Designing a nanobody against a DUF4336 protein

The target is a DUF4336 domain-containing protein from Alphaproteobacteria.

Target sequence: MTSFIPYAPLNVPKPFGEDIWIVDGPEIRMDFGPGSFPFPTRMTVVRVDGALWIHSPIAPDEALFDAIDRLGTVAWLVAPNSIHYWYVADWQERYPGARTAAVPGLDTKAKRPFRIDAWLGDAIDGWPEPVDTILVPGTTVTEAVFFHRPSRTVLLTDLIENFEPQRARSALTRSIIRLAGVAHLRGRTPPDMRLTFWPKRSAVRAAVEGILDWDCERVVMAHGLPYDSGGAAELRRALGWAV

Starting nanobody: QVQLQESGGGLVQAGGSLRLSCAASGNTFNIVFMGWYRQAPGKERELVASIVYEGDTKYADSVKGRFTISRDNAKNTVYLQMNSLKPEDTAVYYCAALRLLGGPFLLLQGGLKWYWGQGTQVTVSS

The predicted pose of the binder on its target:
Amino acid sequence: MTSFIPYAPLNVPKPFGEDIWIVDGPEIRMDFGPGSFPFPTRMTVVRVDGALWIHSPIAPDEALFDAIDRLGTVAWLVAPNSIHYWYVADWQERYPGARTAAVPGLDTKAKRPFRIDAWLGDAIDGWPEPVDTILVPGTTVTEAVFFHRPSRTVLLTDLIENFEPQRARSALTRSIIRLAGVAHLRGRTPPDMRLTFWPKRSAVRAAVEGILDWDCERVVMAHGLPYDSGGAAELRRALGWAV
Amino acid sequence: QVQLQESGGGLVQAGGSLRLSCAASGNTFNIVFMGWYRQAPGKERELVASIVYEGDTKYADSVKGRFTISRDNAKNTVYLQMNSLKPEDTAVYYCAALRLLGGPFLLLQGGLKWYWGQGTQVTVSS
């Protein structure tokens, strides 16, 4: 029995908008002494002219790979922050022709090495035209945020967490979610992550203003319930601390 | 910092009752968990009973039906009512609290911190 009631089915691309799918993956656990906190995983797939762009790859699975192959040809693997890179190496092994884009600094921070072909934040040859990028610079974690124009979807990773407490089977986990203020309907930037942005807050404000200017319809994040509508209002609420 | 002060331990005959108290003082904001652990000589410290921020309780199988944890939020105090005590309940009882200092991001390179009391002896004579 998992720590969260999963967003079933797992390892199956689920339509989220025009040429965009989300894939919910198995949870991972992070320890804090005599306990641990579960994190359900999620990746996002965008298709542009038959080529697939894979955001925050989840754990490898043969049925998942088969489903991805039916959607198109994997062209890009994306490590959007220094946390959500763990499975990139496994996906490179399965898709050796794919190019990999990563946030700056991940070449020295990654505990599991993988090839980096392009740096997020730079101009990138062959990047999918309808996918815009803004970096939110942090002292500990920089997060690349993306906008998929055809579906009007903003792709976040950890910048907003939006856990549904009722899916957590542990009362301790529910209590942590609620006190951290990362519970749906009021998902937000985790307080510990927010503190890491303080030294660069002018650049963070500019980045968030750009993100809000996209005026999105949909928002996906790595953890919790995505917003399939009303995304612009949710981003203004959740990221208001930065502007 | 959180300080935890236990009271209510002592010597009691088998079948008797005791009520332990644990008062939390200092920076008690964002306590997500309070609980009682016990350690008998030669044994590992074990969870006896706990209560989380939302009010849910949990008990070790060995104490279910005999022990009740409760709290008084106005006093920042948790209580352990121990009834039908057995000699095997003899142990030092420690109060523990888990405080959320940050959020659930990157788990908590200092975002969750445990605090422990000094312990109170409970001795159940046969």

The site combines a helical stretch, A171 to A180, bearing R174 and R178, with a largely hydrophobic surface that includes F32, F37, F39, I83, P190 and M193, alongside D192. The nanobody starts with CDR1 and CDR2 against the helix and CDR3 reaching across the rest. Numbering is sequential along each chain, with no antibody scheme, and all mutations are in the binder. Every structure and outcome here is computed; none is measured.

1. What's the binding verdict on V32I, V52Y and E54Q? Prediction: unfavorable, with much weaker binding. Binder V32 in CDR1 and V52 in CDR2 rest on the target helix, while E54 forms salt bridges with target R174 and R178. Glutamine gives up that charge, a plausible cost, but the candidate cannot be placed reliably and the mutations cannot be judged separately.

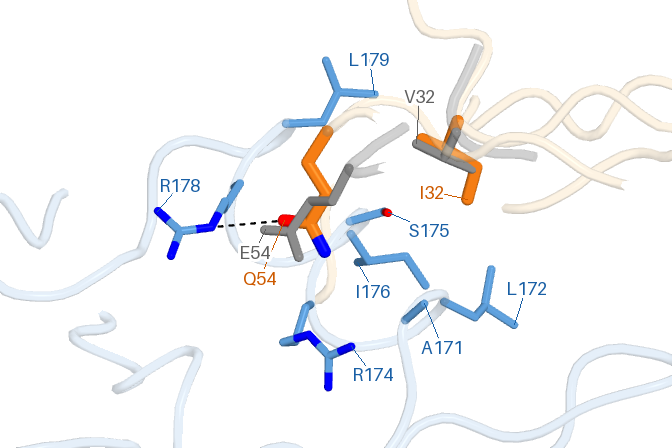
E54Q and V32I near target L172, R174 and R178, with old side chains gray, new ones orange and target residues blue. Only one of the repeated predictions is pictured each time, with dashes for its possible hydrogen bonds; the description keeps to bonds found in a majority of the models.

2. Would F33L, L101P and P104L make the binder better? Prediction: probably not; it looks far worse. Binder F33 touches target L172, L101 has no steady partner, and P104 lies against target F37, A180 and V182. No trustworthy pose emerges. Moving a proline within CDR3 could reshape the loop, though that is conjecture.

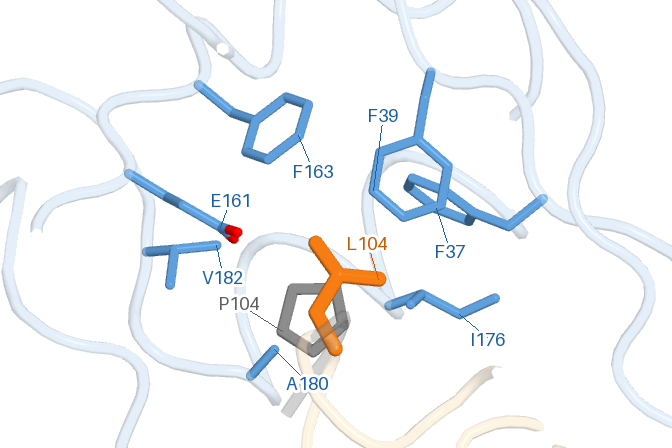
P104L beside target F37, A180 and V182.

3. Do I31W and W114M reduce affinity for the target? Prediction: yes, sharply. Binder I31 only grazes target L179, and W114 sits against target P34. These modest contacts do not explain so large a loss, and the candidate's position is uncertain.

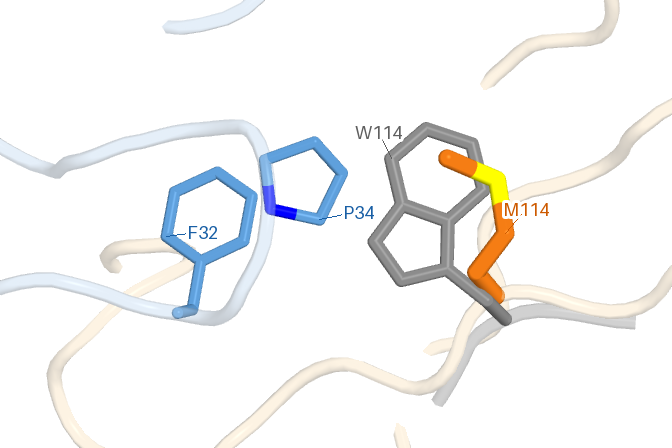
W114M, overlaid on the earlier pose, near target F32 and P34.

4. Do Y53L, P104S and W114L add up to a gain in affinity? Prediction: no, they reduce it greatly. Binder Y53 lies along target S175 and L179. The mutations remove its ring and those facing target F37 and P34, so lost nonpolar surface may matter, but there is no dependable pose to check.

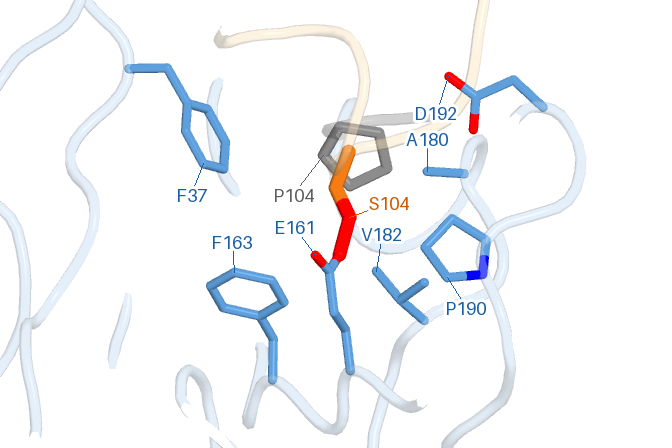
P104S near target F37, A180 and V182.

5. Does a candidate with E54W, L112F and W114F gain or lose affinity? Prediction: it loses a great deal. Tryptophan cannot replace binder E54's salt bridges, and phenylalanine adds bulk where L112 meets target F32 and I176. With the pose unresolved and W114 also changed, the cause stays open.

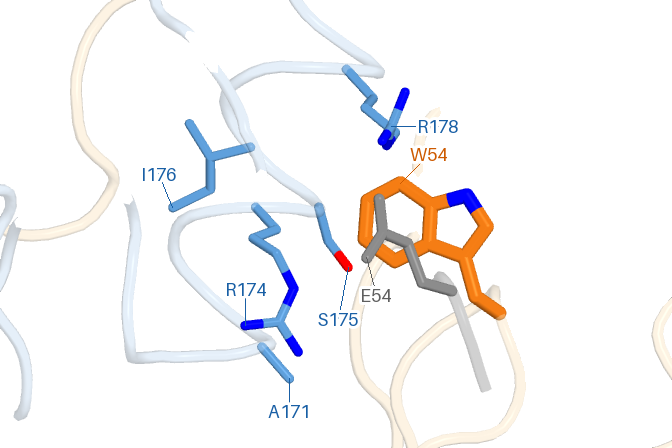
E54W, overlaid on the earlier pose, near target R174, S175 and R178.

6. How does binding fare with L112W alone? Prediction: unfavorably; it weakens. The tryptophan keeps target F32 and reaches G33 but loses I176. Binder F33 and L98 also leave target L172, and L98 leaves target F32, although some contacts form elsewhere. The large ring seems to fit less well than leucine, so the starting sequence remains the working design.

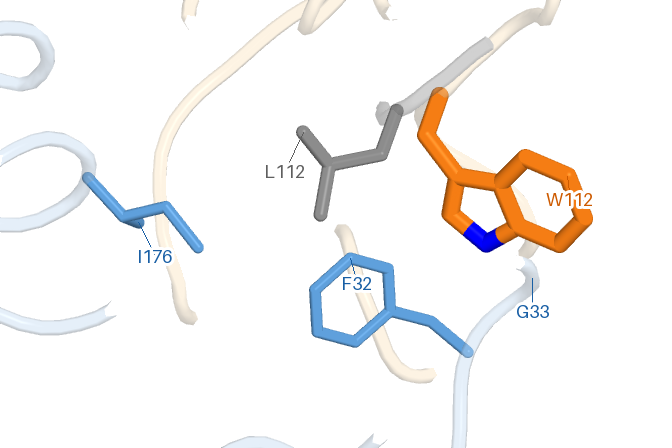
L112W with target F32, G33 and I176.

7. Would N30F, P104R and F105N improve the binder? Prediction: probably not; it looks much worse. Binder N30 hardly reaches target L179, but F105 nestles among target I83, V141, D158, P190, D192 and M193. Polar side chains at 104 and 105 likely suit this mostly nonpolar region poorly, though the model settles on no pose.

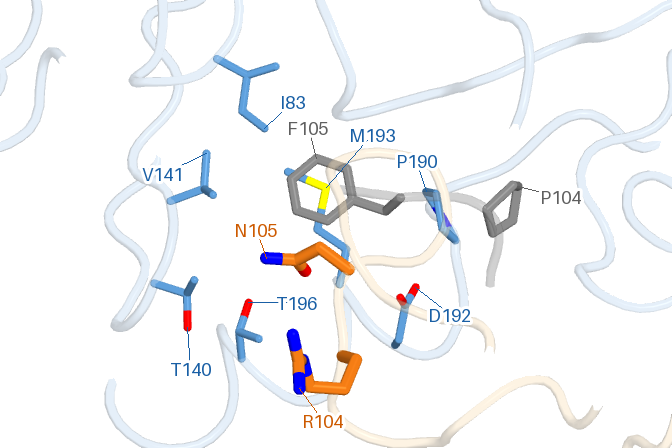
F105N and P104R near target I83, V141, P190, D192 and M193.

8. Do V52Y, L106P and L107N lower affinity? Prediction: no, they raise it. Binder Y52 keeps valine's partners, target A171 and L172. P106 retains target I83 and adds M30 and F39, while N107 gives up target F37 and F39 and just brushes D31. Binder L100 and P104 gain target F32 as L98 loses it. Proline may hold CDR3 in a useful shape, but the credit belongs to the trio, which enters the working design. V52Y also appeared in candidate 1, so a losing group can contain an acceptable mutation.

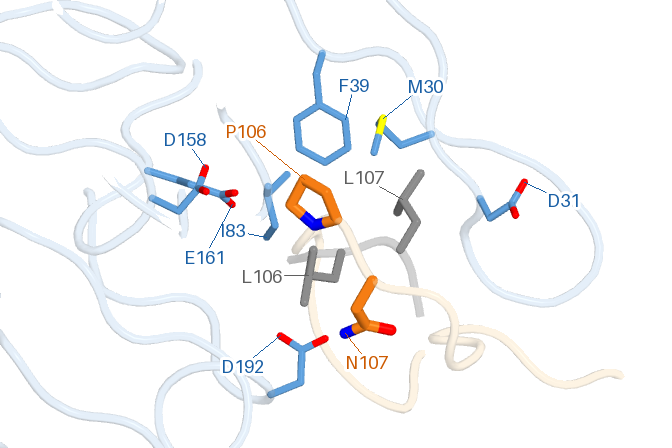
L106P and L107N near target M30, D31, F39 and I83.

9. Are F105I and G111N a gain-of-affinity pair? Prediction: no, affinity falls steeply. Binder I105 holds only target P190 and M193, losing I83, V141, D158 and D192. N111 settles against target F32, which glycine merely skimmed, while binder L100 and P104 lose that residue. Isoleucine probably underfills the phenylalanine's space, although G111N may contribute.

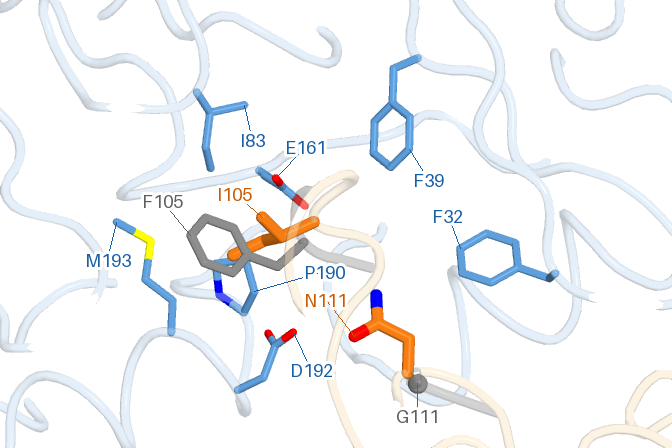
F105I and G111N near target F32, I83, P190 and M193.

10. Does E54Y gain or lose affinity against the working design? Prediction: it loses heavily. This single mutation removes the binder carboxylate paired with target R174 and R178, and no reliable pose remains. Candidates carrying glutamine or tryptophan here also lose, which supports a need for negative charge.

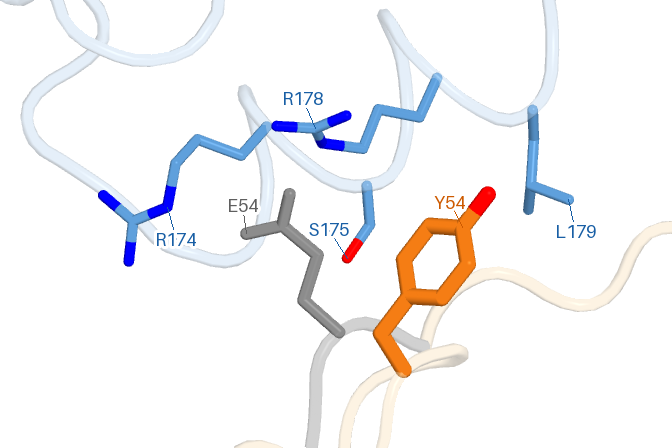
E54Y near target R174, S175 and R178.

11. What's the verdict on N30R, P106L and L108R? Prediction: unfavorable, with far weaker binding. Binder N30 and L108 are only marginally in touch with target L179 and D31, respectively. P106L removes the proline lying against target M30, F39 and I83. That reversal could matter, but so could the added positive charges, and the pose is too uncertain to decide.

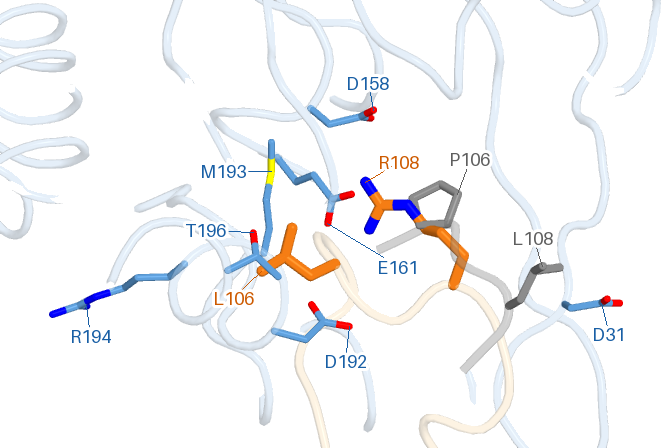
L108R and P106L, overlaid on the earlier pose, near target D31, D158, E161 and D192.

12. Would L100W and P104F make a better binder? Prediction: probably, yes. The pose shifts, and both positions release target F32. Binder W100 keeps target I176, L179 and A180. F104 keeps target I176 and V182, leaves F37, and gains F163, A180 and P190. Both F104 and F105 gain backbone hydrogen bonds to target D192. Aromatic rings plausibly fill this nonpolar surface better, where candidates with leucine, serine or arginine at 104 lose. Both mutations join the working design.

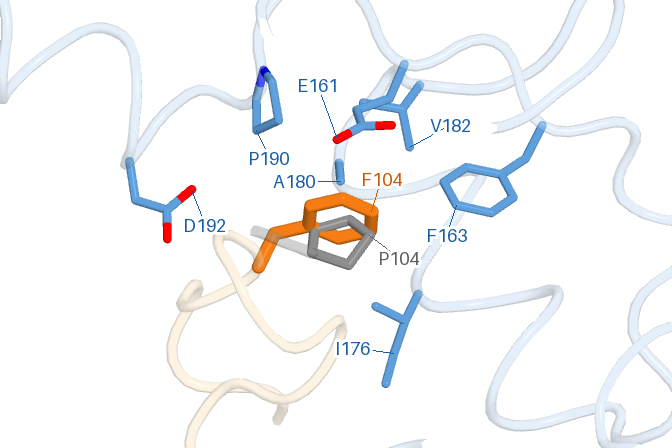
P104F among target F163, I176, A180, V182, P190 and D192.

13. Does G103S reduce affinity? Prediction: yes, it does. Serine, like glycine, makes only glancing contact with target D192. However, binder W100 loses target L179 and F104 loses target F163, despite new CDR2 contacts. Glycine's backbone freedom may help seat the nearby rings.

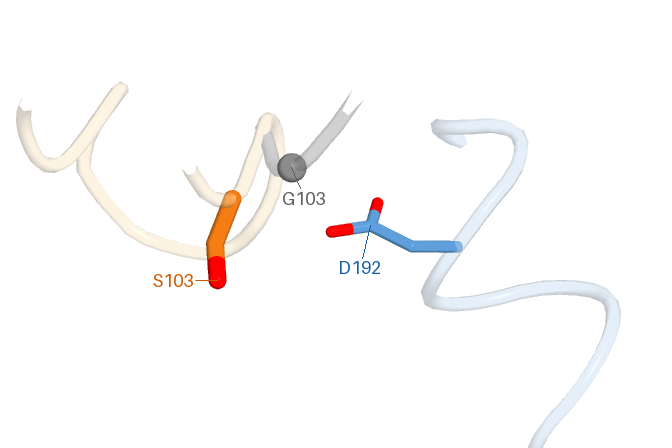
G103S beside target D192.

14. Do G102R and F104I bring a gain in affinity? Prediction: no, they cut it severely. Binder R102 stays at the fringe of target D192 without forming a salt bridge. I104 keeps the backbone hydrogen bond to D192 but loses all the ring's packing, and binder L108 takes up target F163. The missing ring is the likelier cause, though neither mutation is isolated.

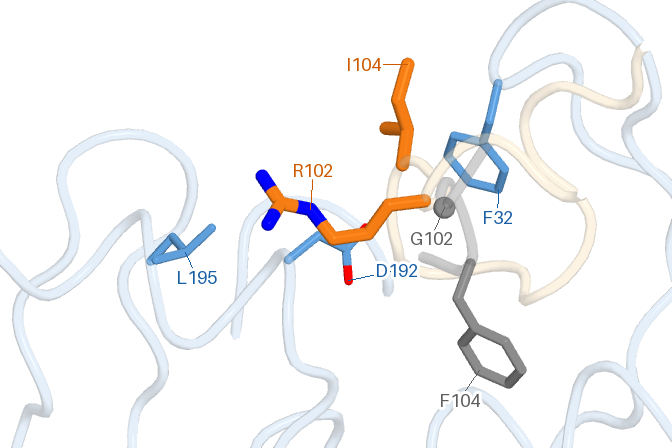
F104I and G102R, with the old binder overlaid on the new pose, near target F32, D192 and L195.

15. Is affinity gained or lost with V32K and Y53Q? Prediction: it is lost, by a wide margin. Binder V32 rests on target L172, S175 and L179, and Y53 on S175, R178 and L179. A charged lysine and a polar glutamine would seem poor covers for those leucines, but no credible pose shows what happens.

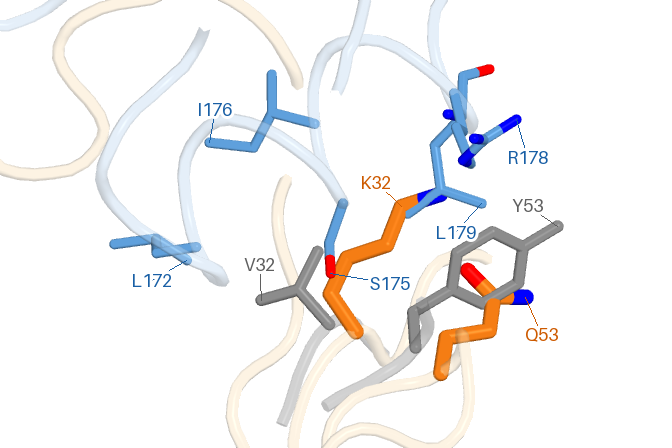
V32K and Y53Q, overlaid on the earlier pose, near target L172, S175, R178 and L179.

16. What's the binding verdict on D56T? Prediction: favorable, with stronger binding. Threonine in CDR2 keeps contact with target A171 and trades aspartate's salt bridge to R174 for a hydrogen bond. Binder Y53 gains a backbone hydrogen bond to target S175, E54 reaches A171, and Q109 reaches target F32. With E54 already pairing with R174, a second acid may be unnecessary. The working design takes on D56T.

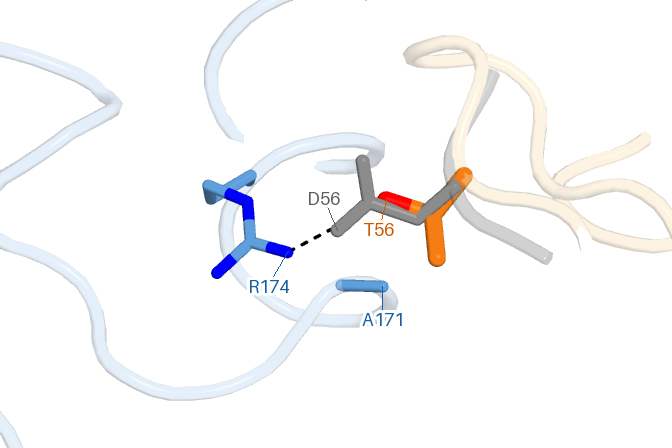
D56T beside target A171 and R174.

The best design carries V52Y, D56T, L100W, P104F, L106P and L107N. It is predicted to bind far better than the start, with a confidently modelled interface.

Its sequence: QVQLQESGGGLVQAGGSLRLSCAASGNTFNIVFMGWYRQAPGKERELVASIYYEGTTKYADSVKGRFTISRDNAKNTVYLQMNSLKPEDTAVYYCAALRWLGGFFPNLQGGLKWYWGQGTQVTVSS

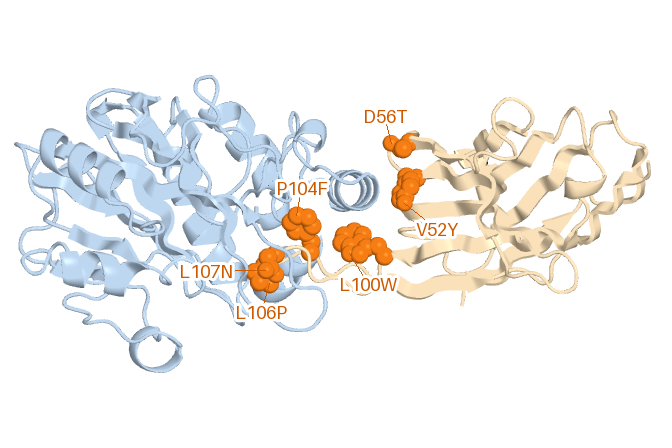
The whole final complex, with the target pale blue, the binder pale orange and side chains that differ from the start as orange spheres.

What does this target want from a binder? Along its helix, the predictions favor an acid at binder position 54 and a small, neutral hydrogen-bonding residue at 56, both facing target R174. Binder V32, Y52, Y53 and W100 supply nonpolar or aromatic cover for target A171, L172, I176, L179 and A180.

In CDR3, they favor phenylalanines at 104 and 105, filling the surface around target F163, V182, P190, I83 and M193 while their backbone bonds to D192. Glycine is preferred at 103, proline at 106 and leucine at 112. In the final model, binder N107 hydrogen-bonds to the backbone of target M30 and F37, L108 lies against target F37, F39 and I176, and Q109 hydrogen-bonds to target S36.

The predictions argue most directly against tyrosine at 54, serine at 103 and tryptophan at 112, each tried alone. Evidence from grouped mutations also cautions against shrinking the rings at 104 and 105 or putting polar side chains against the target's hydrophobic surfaces.